Engineer: The target is the tail assembly chaperone from Microbacteriaceae.

Target sequence: MATRATKPAPAFTDADFDNWTEDDEDKAIAALAPDVKHIIVEKKFVGRFEDGVIVQLPLNITLDDLDALSESTENPVEQVKSMLRTIGGEDAVREFSAHNFTETLAMTTRFFDVFQRVAGAKLPES

Starting minibinder: MSLSEEEKRRALLRLISKMRKKLSELQAKVIANDGDDDDEEEEEYAEYFFSLFRDFFREMREILRQ

The predicted pose of the binder on its target:
């Protein structure tokens, strides 16, 4: 077996530091943001986490849906799971719970951006 | 006091806008901290996120019931 020496860890050069710009920093920080994406199909928000897992949430939430939510005094995490279960089913609970906080936050932010645009589109013209 | 349908819609849009702003601010803090190994700080952000989520739907229900 021809075994190569283990590759050394990348070494940093003076040029790496001296040539670093504010634009490089901005791009590097932006790349740390979770790479979640979404599409809209019919009346559903369809989100994709970085690992390719799909979550589907309705964009048409009704008062009946909200009235079905538990008013339990359970801990806040269980209340949020109950809300997700009501609007997106057990799949939504599982897929959100399986991902780290930064991805979950990014997905939720995208959902509410779309949700606001849908709700705004239904307002009467002034 | 009850609200008209238009008043409910306006209140809901204000609520959603407030939620979006808070989520965007939280996301920016989480990214800027890049707390690679700071699990305690991430837990605090997560608790705040859960409270925002819970409060949003509670408030939405209260608006729509008006």
């Amino acid at each position: 077996m021809a075994t190569r020496a283990t590759k050394p860890a990348p070494a940093f050069t003076d040029a790496d530091f001296d040539n670093w710009t504010e634009d490089d920093e901005d791009k590097a920080i932006a790349a740390l943001a979770p790479d979640v994406k979404h599409i809209i199909v019919e009346k559903k928000f369809v989100g994709r986490f970085e690992d390719g897992v799909i979550v589907q949430l309705p964009l048409n939430i009704t008062l009946d849906d909200l009235d079905a939510l538990s008013e339990s005094t359970e801990n806040p995490v269980e209340q949020v799971k109950s809300m997700l279960r009501t609007i997106g089913g057990e799949d939504a609970v599982r897929e959100f719970s399986a991902h780290n906080f930064t991805e979950t936050l990014a997905m939720t932010t995208r959902f509410f951006d779309v949700f606001q645009r849908v709700a705004g589109a239904k307002l009467p013209e002034s | 006091m009850s609200l008209s349908e238009e008043e409910k819609r306006r209140a809901l849009l204000r609520l959603i806008s407030k939620m979006r702003k808070k989520l965007s601010e939280l996301q920016a803090k989480v990214i800027a901290n890049d707390g690679d190994d700071d699990d305690e700080e991430e837990e605090e952000y997560a608790e705040y996120f859960f409270s925002l989520f819970r409060d949003f739907f509670r408030e939405m229900r209260e608006i729509l019931r008006q």

All structures and binding effects here are computed predictions, not measurements.

Does R54D in the binder improve binding, or is it a liability?

Analyst: It improves predicted binding greatly and becomes the current lead. On binder helix 2, R54 only grazes target P76, Q79 and V80, whereas D54 rests against P76. Binder L23, V30 and I31 also gain contacts, so the shorter side chain may let helix 1 settle better.

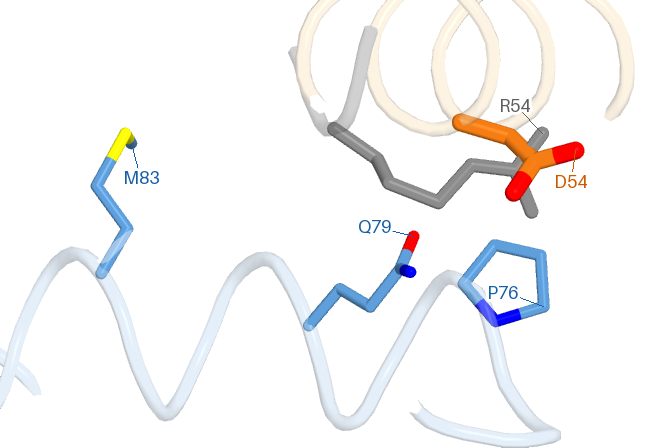
R54D is shown with the old side chain in gray, the new one in orange, and target P76, Q79 and M83 in blue. Here and below, any dashes link polar atoms that lie close in one sampled model; the discussion ignores those that don't recur across predictions.

Engineer: What happens to binding when that lead also carries M19T and F57I?

Analyst: Binding probably deteriorates sharply. In the lead, M19 on helix 1 meets target F112, and F57 on helix 2 meets target Q79 and M83. The variant cannot be placed reliably. Lost hydrophobic bulk is a plausible cause, but either substitution could be responsible.

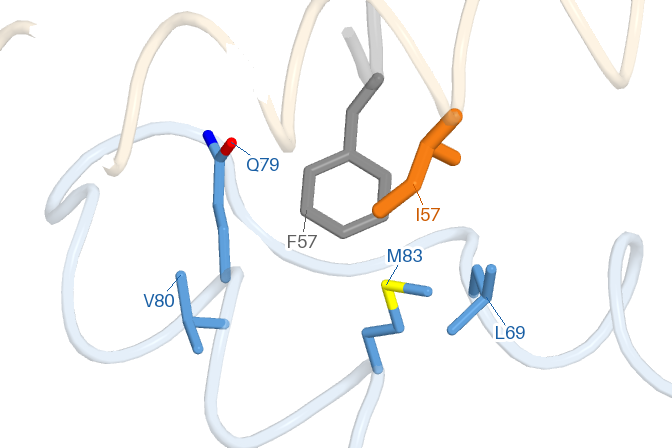
F57I is shown with target L69, Q79, V80 and M83.

Engineer: What's the likely effect of Q27E with E41Q?

Analyst: Likely no real change, so the lead stands. On helix 1, binder position 27 keeps target L105 and A106 while trading its T109 contact for a salt bridge to R110. Position 41, on helix 2, has no lasting target contact either way.

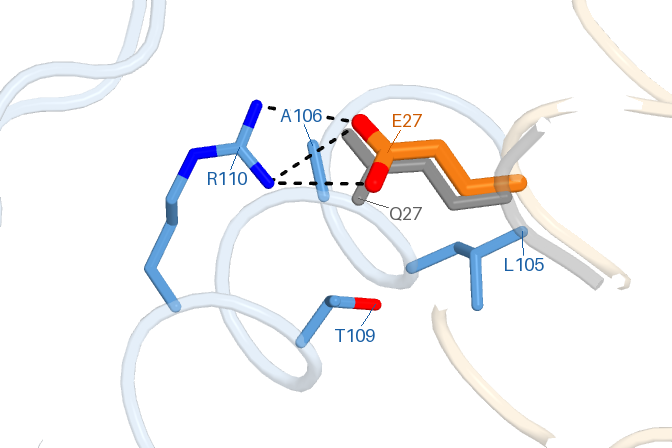
Q27E is shown with target L105, A106, T109 and R110.

Engineer: Does L64A help binding, or is it a liability?

Analyst: It's a large predicted liability. Near the end of binder helix 2, L64 lies against target L66 and D67, while alanine only brushes D67 and S70. A methyl group seems too short to cover this patch.

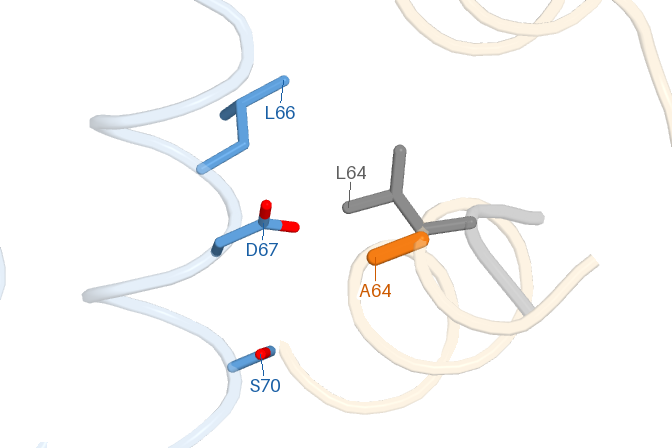
L64A is shown with target L66, D67 and S70.

Engineer: What happens when the binder carries E42W?

Analyst: Binding probably deteriorates. Glutamate and tryptophan at this helix 2 position both touch target F101, so the contacts don't explain the loss. Placing one aromatic ring beside another does not guarantee a gain.

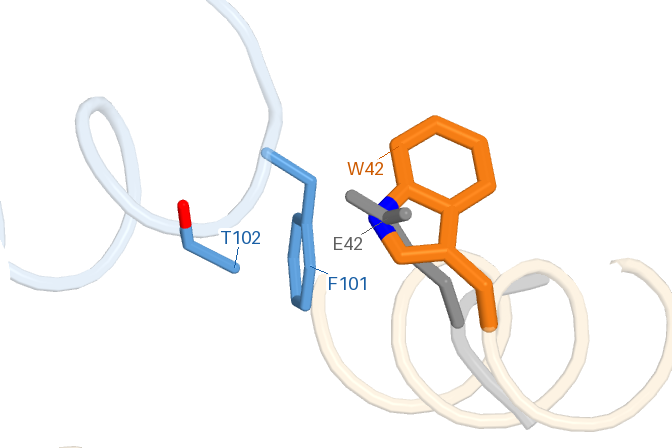
E42W is shown with target F101 and T102.

Engineer: What's the likely effect of Q27E alone?

Analyst: Likely no real change, and it isn't kept. Binder E27 again holds target L105 and A106 and loses T109, this time without the R110 salt bridge. The outcome is similar in both rounds, suggesting that the bridge adds little.

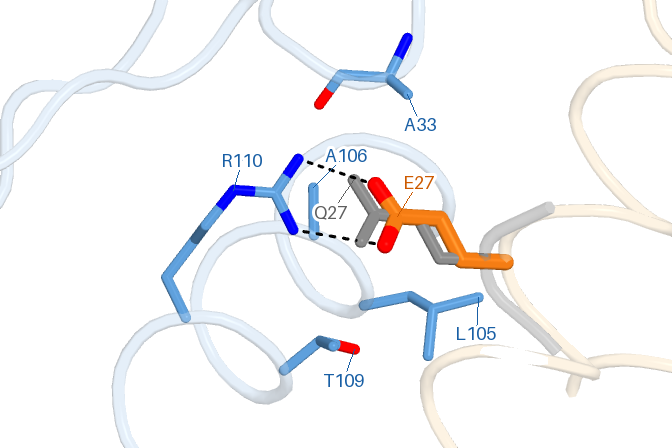
Q27E is shown with target A33, L105, A106, T109 and R110.

Engineer: Is L23K an improvement or a liability?

Analyst: It's predicted to be a severe liability. L23, on binder helix 1, nestles against target T108, T109 and F112, and with lysine no dependable bound arrangement emerges. The likely cost is burying a charge where leucine offers a nonpolar surface to the target's aromatic ring.

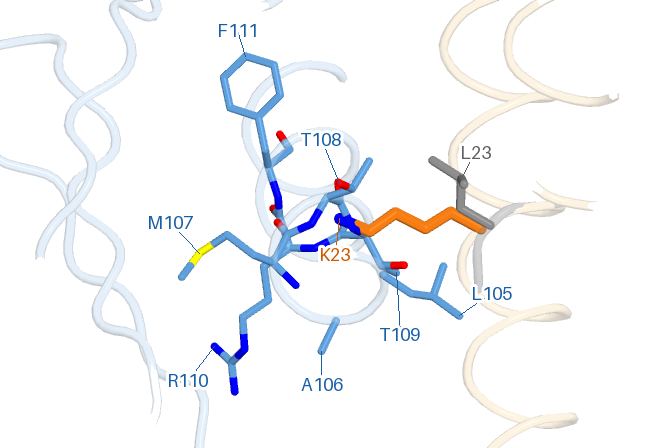
L23K is shown with the variant laid onto the earlier design's pose, near target L105, T108, T109 and R110.

Engineer: What happens to binding with Q27M?

Analyst: It probably deteriorates a great deal. Binder M27 keeps target L105 and A106 and exchanges T109 for T102. Other contacts rearrange: binder V30 moves from target L105 to F101, and binder L23 loses target T109. Since glutamate also gives up T109 and is tolerated, position 27 may prefer a polar tip.

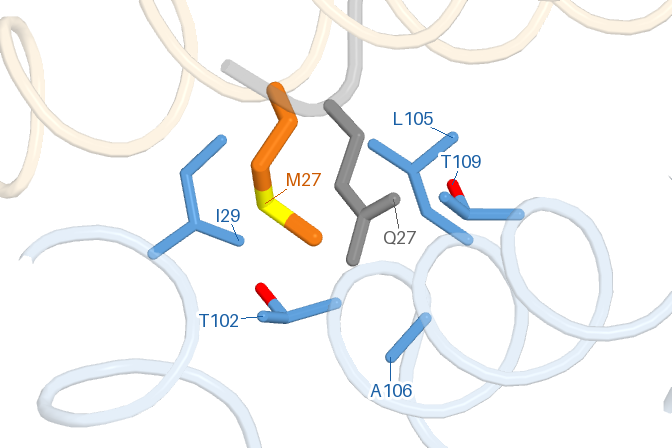
Q27M is shown with target I29, T102, L105, A106 and T109.

Engineer: What's the likely effect of I16Y?

Analyst: Likely a large loss in binding. On binder helix 1, I16 touches target F115 and Q116, and tyrosine keeps both and adds A119. The contacts don't account for the loss, though the bigger ring may fit awkwardly.

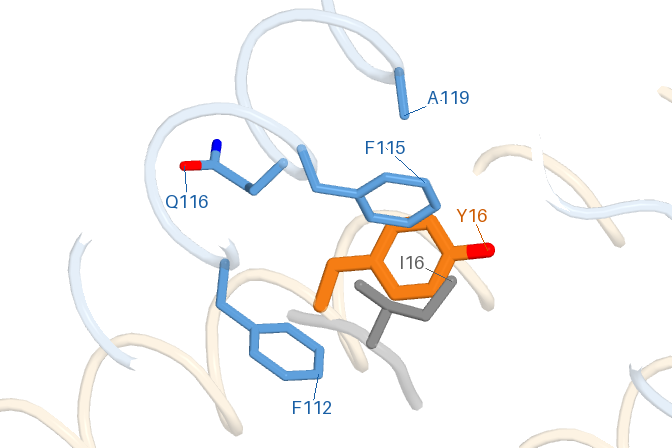
I16Y is shown with target F112, F115, Q116 and A119.

Engineer: Does L26F improve binding, or is it a liability?

Analyst: It's a major liability in the predictions. L26, on binder helix 1, leans on target L105, while the variant's placement is uncertain. A rigid ring may be too bulky for this leucine-to-leucine contact.

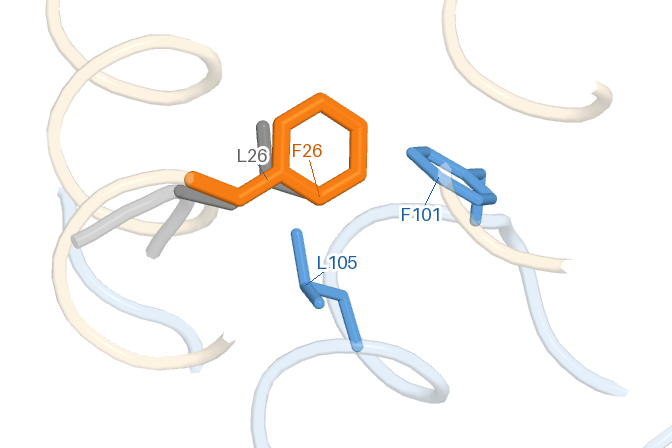
L26F is shown with target F101 and L105.

Engineer: What happens when the binder carries I31M and F49H?

Analyst: Binding probably falls steeply. In the lead, I31 on helix 1 meets target I29 and A33, and F49 on helix 2 spans target F101, L105 and T108. The variant yields no trustworthy complex. Polar histidine may suit that largely nonpolar patch poorly, but this round can't separate the substitutions.

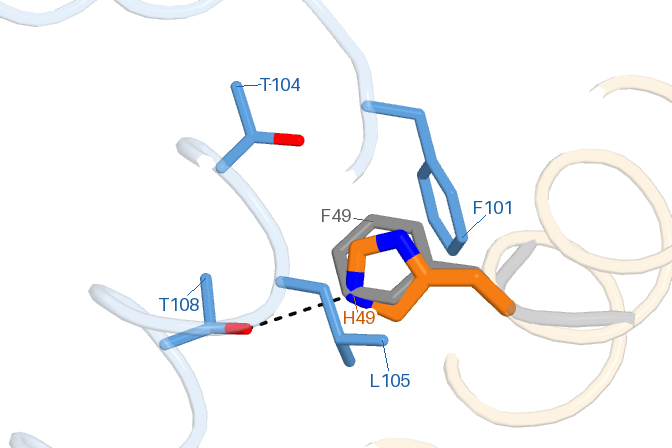
F49H is shown with target F101, T104, L105 and T108.

Engineer: What's the likely effect of F49Q by itself?

Analyst: Likely a large loss in binding. With glutamine replacing the ring that covers target F101, L105 and T108, the binder has no well-defined position. This isolates binder position 49 and suggests it needs a substantial hydrophobic side chain.

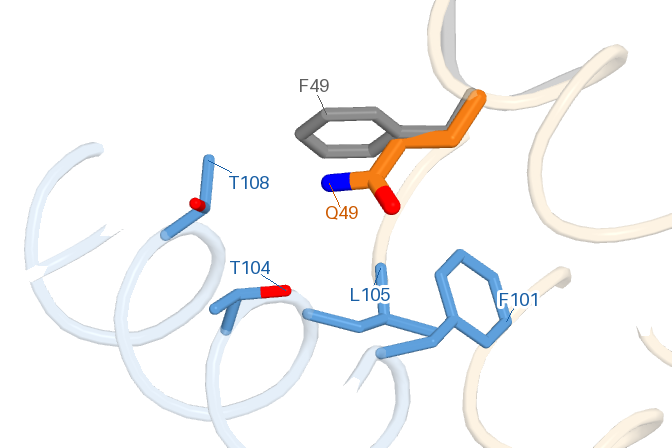
F49Q is shown with target F101, T104, L105 and T108.

Engineer: Do F53I and F56L together improve binding, or are they a liability?

Analyst: They're a severe predicted liability. On binder helix 2, F53 reaches target V80, M83, T108 and F112, and binder F56 also meets F112. The variant can't be positioned with any certainty. Its side chains may match this hydrophobic surface poorly, though neither can be blamed alone.

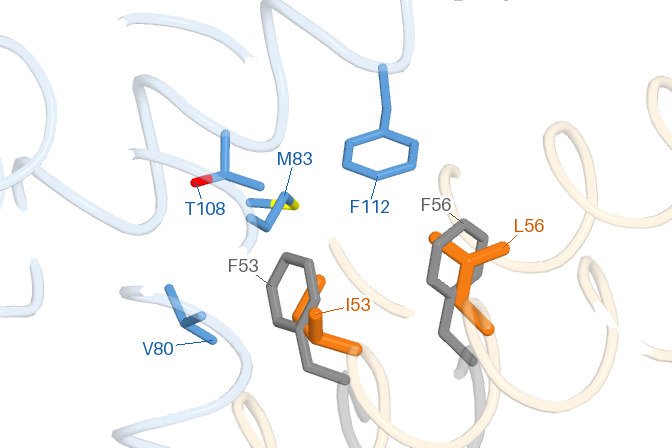
F53I and F56L are shown with target V80, M83, T108 and F112.

Engineer: What happens to binding with E6D and F53V?

Analyst: It probably deteriorates sharply. Binder position 6, on helix 1, makes no persistent contact in either form, while V53 keeps only target V80, losing M83, T108 and F112. Valine's short reach is the likelier cause, although E6D isn't ruled out.

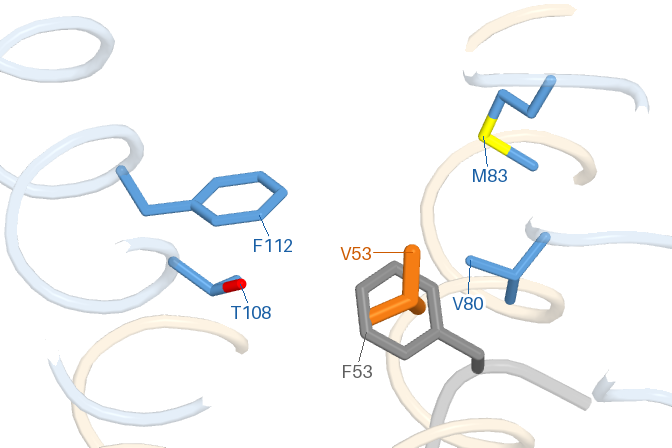
F53V is shown with target V80, M83, T108 and F112.

Engineer: What's the likely effect of I31L?

Analyst: Likely no real change, so the current lead still carries only R54D. At the end of binder helix 1, leucine keeps target A33 and lets go of I29, a contact that appears dispensable.

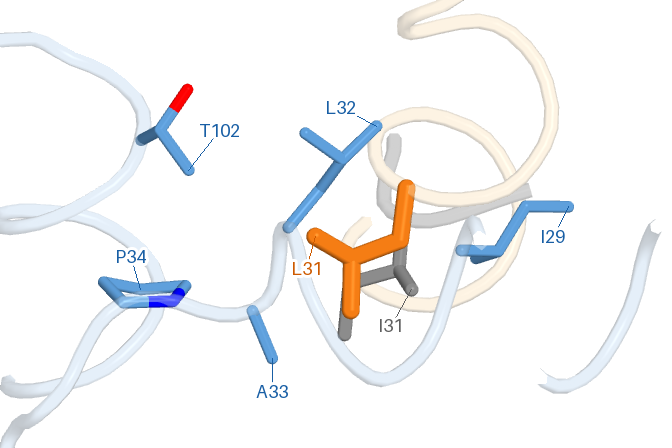
I31L is shown with target I29, L32, A33, P34 and T102.

Engineer: Does F53L improve binding, or is it a liability?

Analyst: It improves predicted binding and joins R54D in the current lead. Binder L53 keeps target V80 and F112 but gives up M83 and T108. Binder V30, F49 and F56 gain target F101, T104 and F115 respectively, while some helix 1 contacts lapse. Leucine may leave its neighbors more room while still reaching F112, which valine misses. It also suits a helix better than valine or isoleucine, which branch close to the backbone.

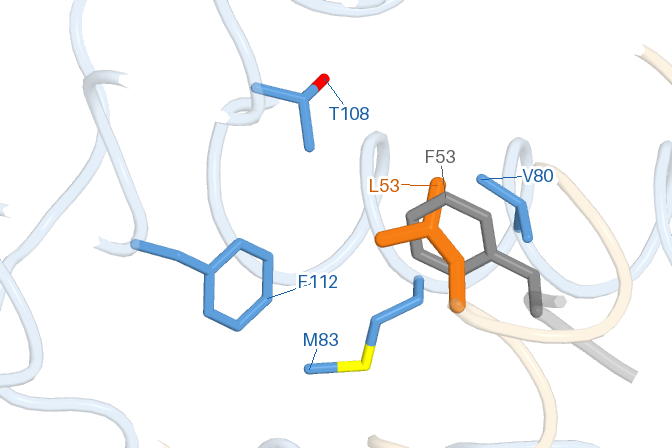
F53L is shown with target V80, M83, T108 and F112.

Engineer: What happens when this lead also carries R20A and A46I?

Analyst: Binding probably improves, and both enter the current lead. On binder helix 1, A20 keeps target F112 but gives up arginine's salt bridge to D113 and hydrogen bond to Q116, while binder S17 now touches Q116. On helix 2, I46 meets target F101 as alanine does, perhaps more fully. Neither substitution can take sole credit, but the arginine's polar bonds look nonessential.

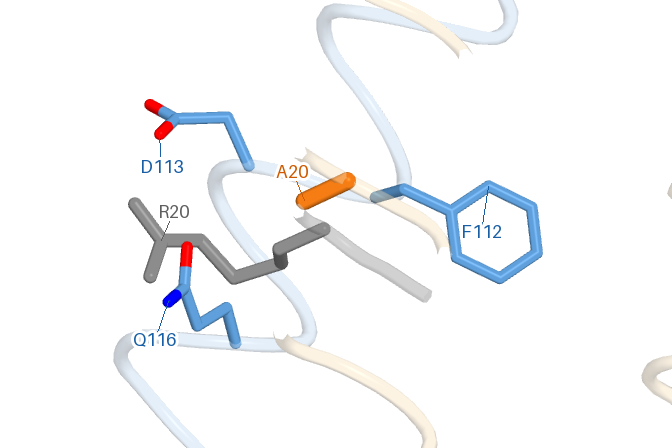
R20A is shown with target F112, D113 and Q116.

Engineer: What's the likely effect of Q27E with R58I?

Analyst: Likely a large loss in binding. R58, on binder helix 2, hydrogen-bonds to the backbone of target S70 and S72 and rests on T73. Isoleucine can't form those bonds and loses touch with the loop, while binder E27 gains a salt bridge to target R110. Q27E is neutral in an earlier lead, so R58I is the likelier cause.

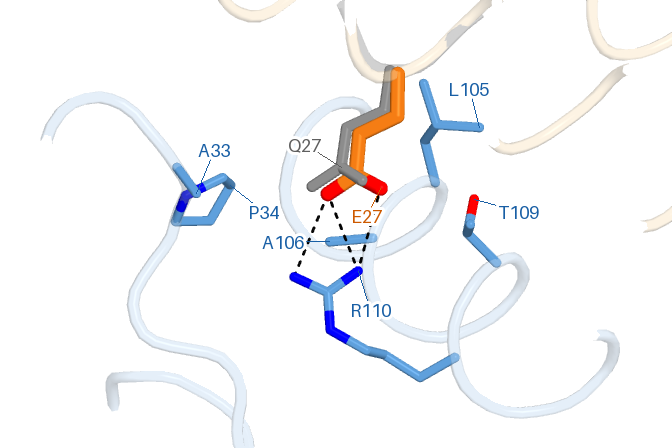
Q27E is shown with target A33, P34, L105, A106, T109 and R110.

Engineer: Does D34L improve binding, or is it a liability?

Analyst: It's a predicted liability, and the lead stands. D34, in the binder's loop, has no stable target contact, whereas leucine reaches target L32 and A33. The binder shifts, with its E5 and R9 gaining target L63, its S17 losing target Q116 and its F50 losing target V80. The new contacts may come at the expense of a better overall fit.

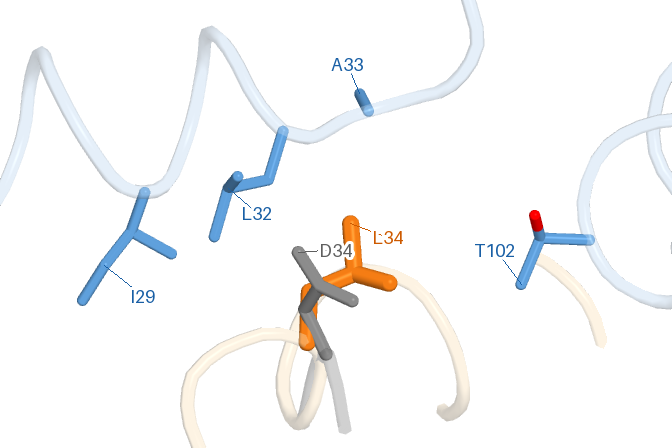
D34L is shown with the old binder laid onto the new pose, near target I29, L32, A33 and T102.

Engineer: Which design is best overall?

Analyst: The one carrying R20A, A46I, F53L and R54D. It is predicted to bind far better than the start, and its interface is modelled with confidence.

Final sequence: MSLSEEEKRRALLRLISKMAKKLSELQAKVIANDGDDDDEEEEEYIEYFFSLLDDFFREMREILRQ

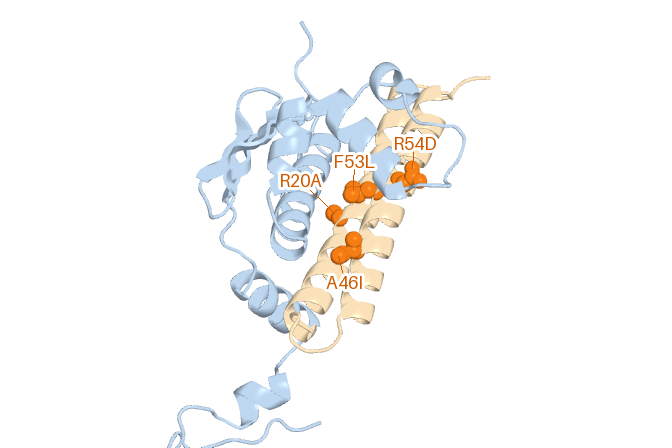
The whole final complex is shown with the target in pale blue, the binder in pale orange, and side chains that differ from the start as orange spheres.

Engineer: What does this target want from a binder?

Analyst: The predictions favor closely fitted hydrophobic side chains on both binder helices. On helix 1, aliphatic I16, L23 and L26, together with M19, follow the target helix from L105 to Q116. On helix 2, F49 supplies a large nonpolar ring for target F101 and L105, leucine is the best residue tried at 53 for target V80 and F112, and F57 covers target L66 and M83. Binder position 64 favors leucine's reach over alanine.

Around that core, they favor a binder with aspartate over arginine at 54, glutamine or glutamate at 27, and A20 paired with I46. Arginine at 58 probably matters for holding the backbone of the target's loop, while position 31 accepts isoleucine or leucine.

They disfavor lysine at binder position 23, polar residues at 49, methionine at 27, leucine at 34, aromatic bulk at 16, 26 or 42, and probably valine or isoleucine at 53. An added contact or salt bridge does not by itself signal better predicted binding, and the fit of the whole interface appears to count for more.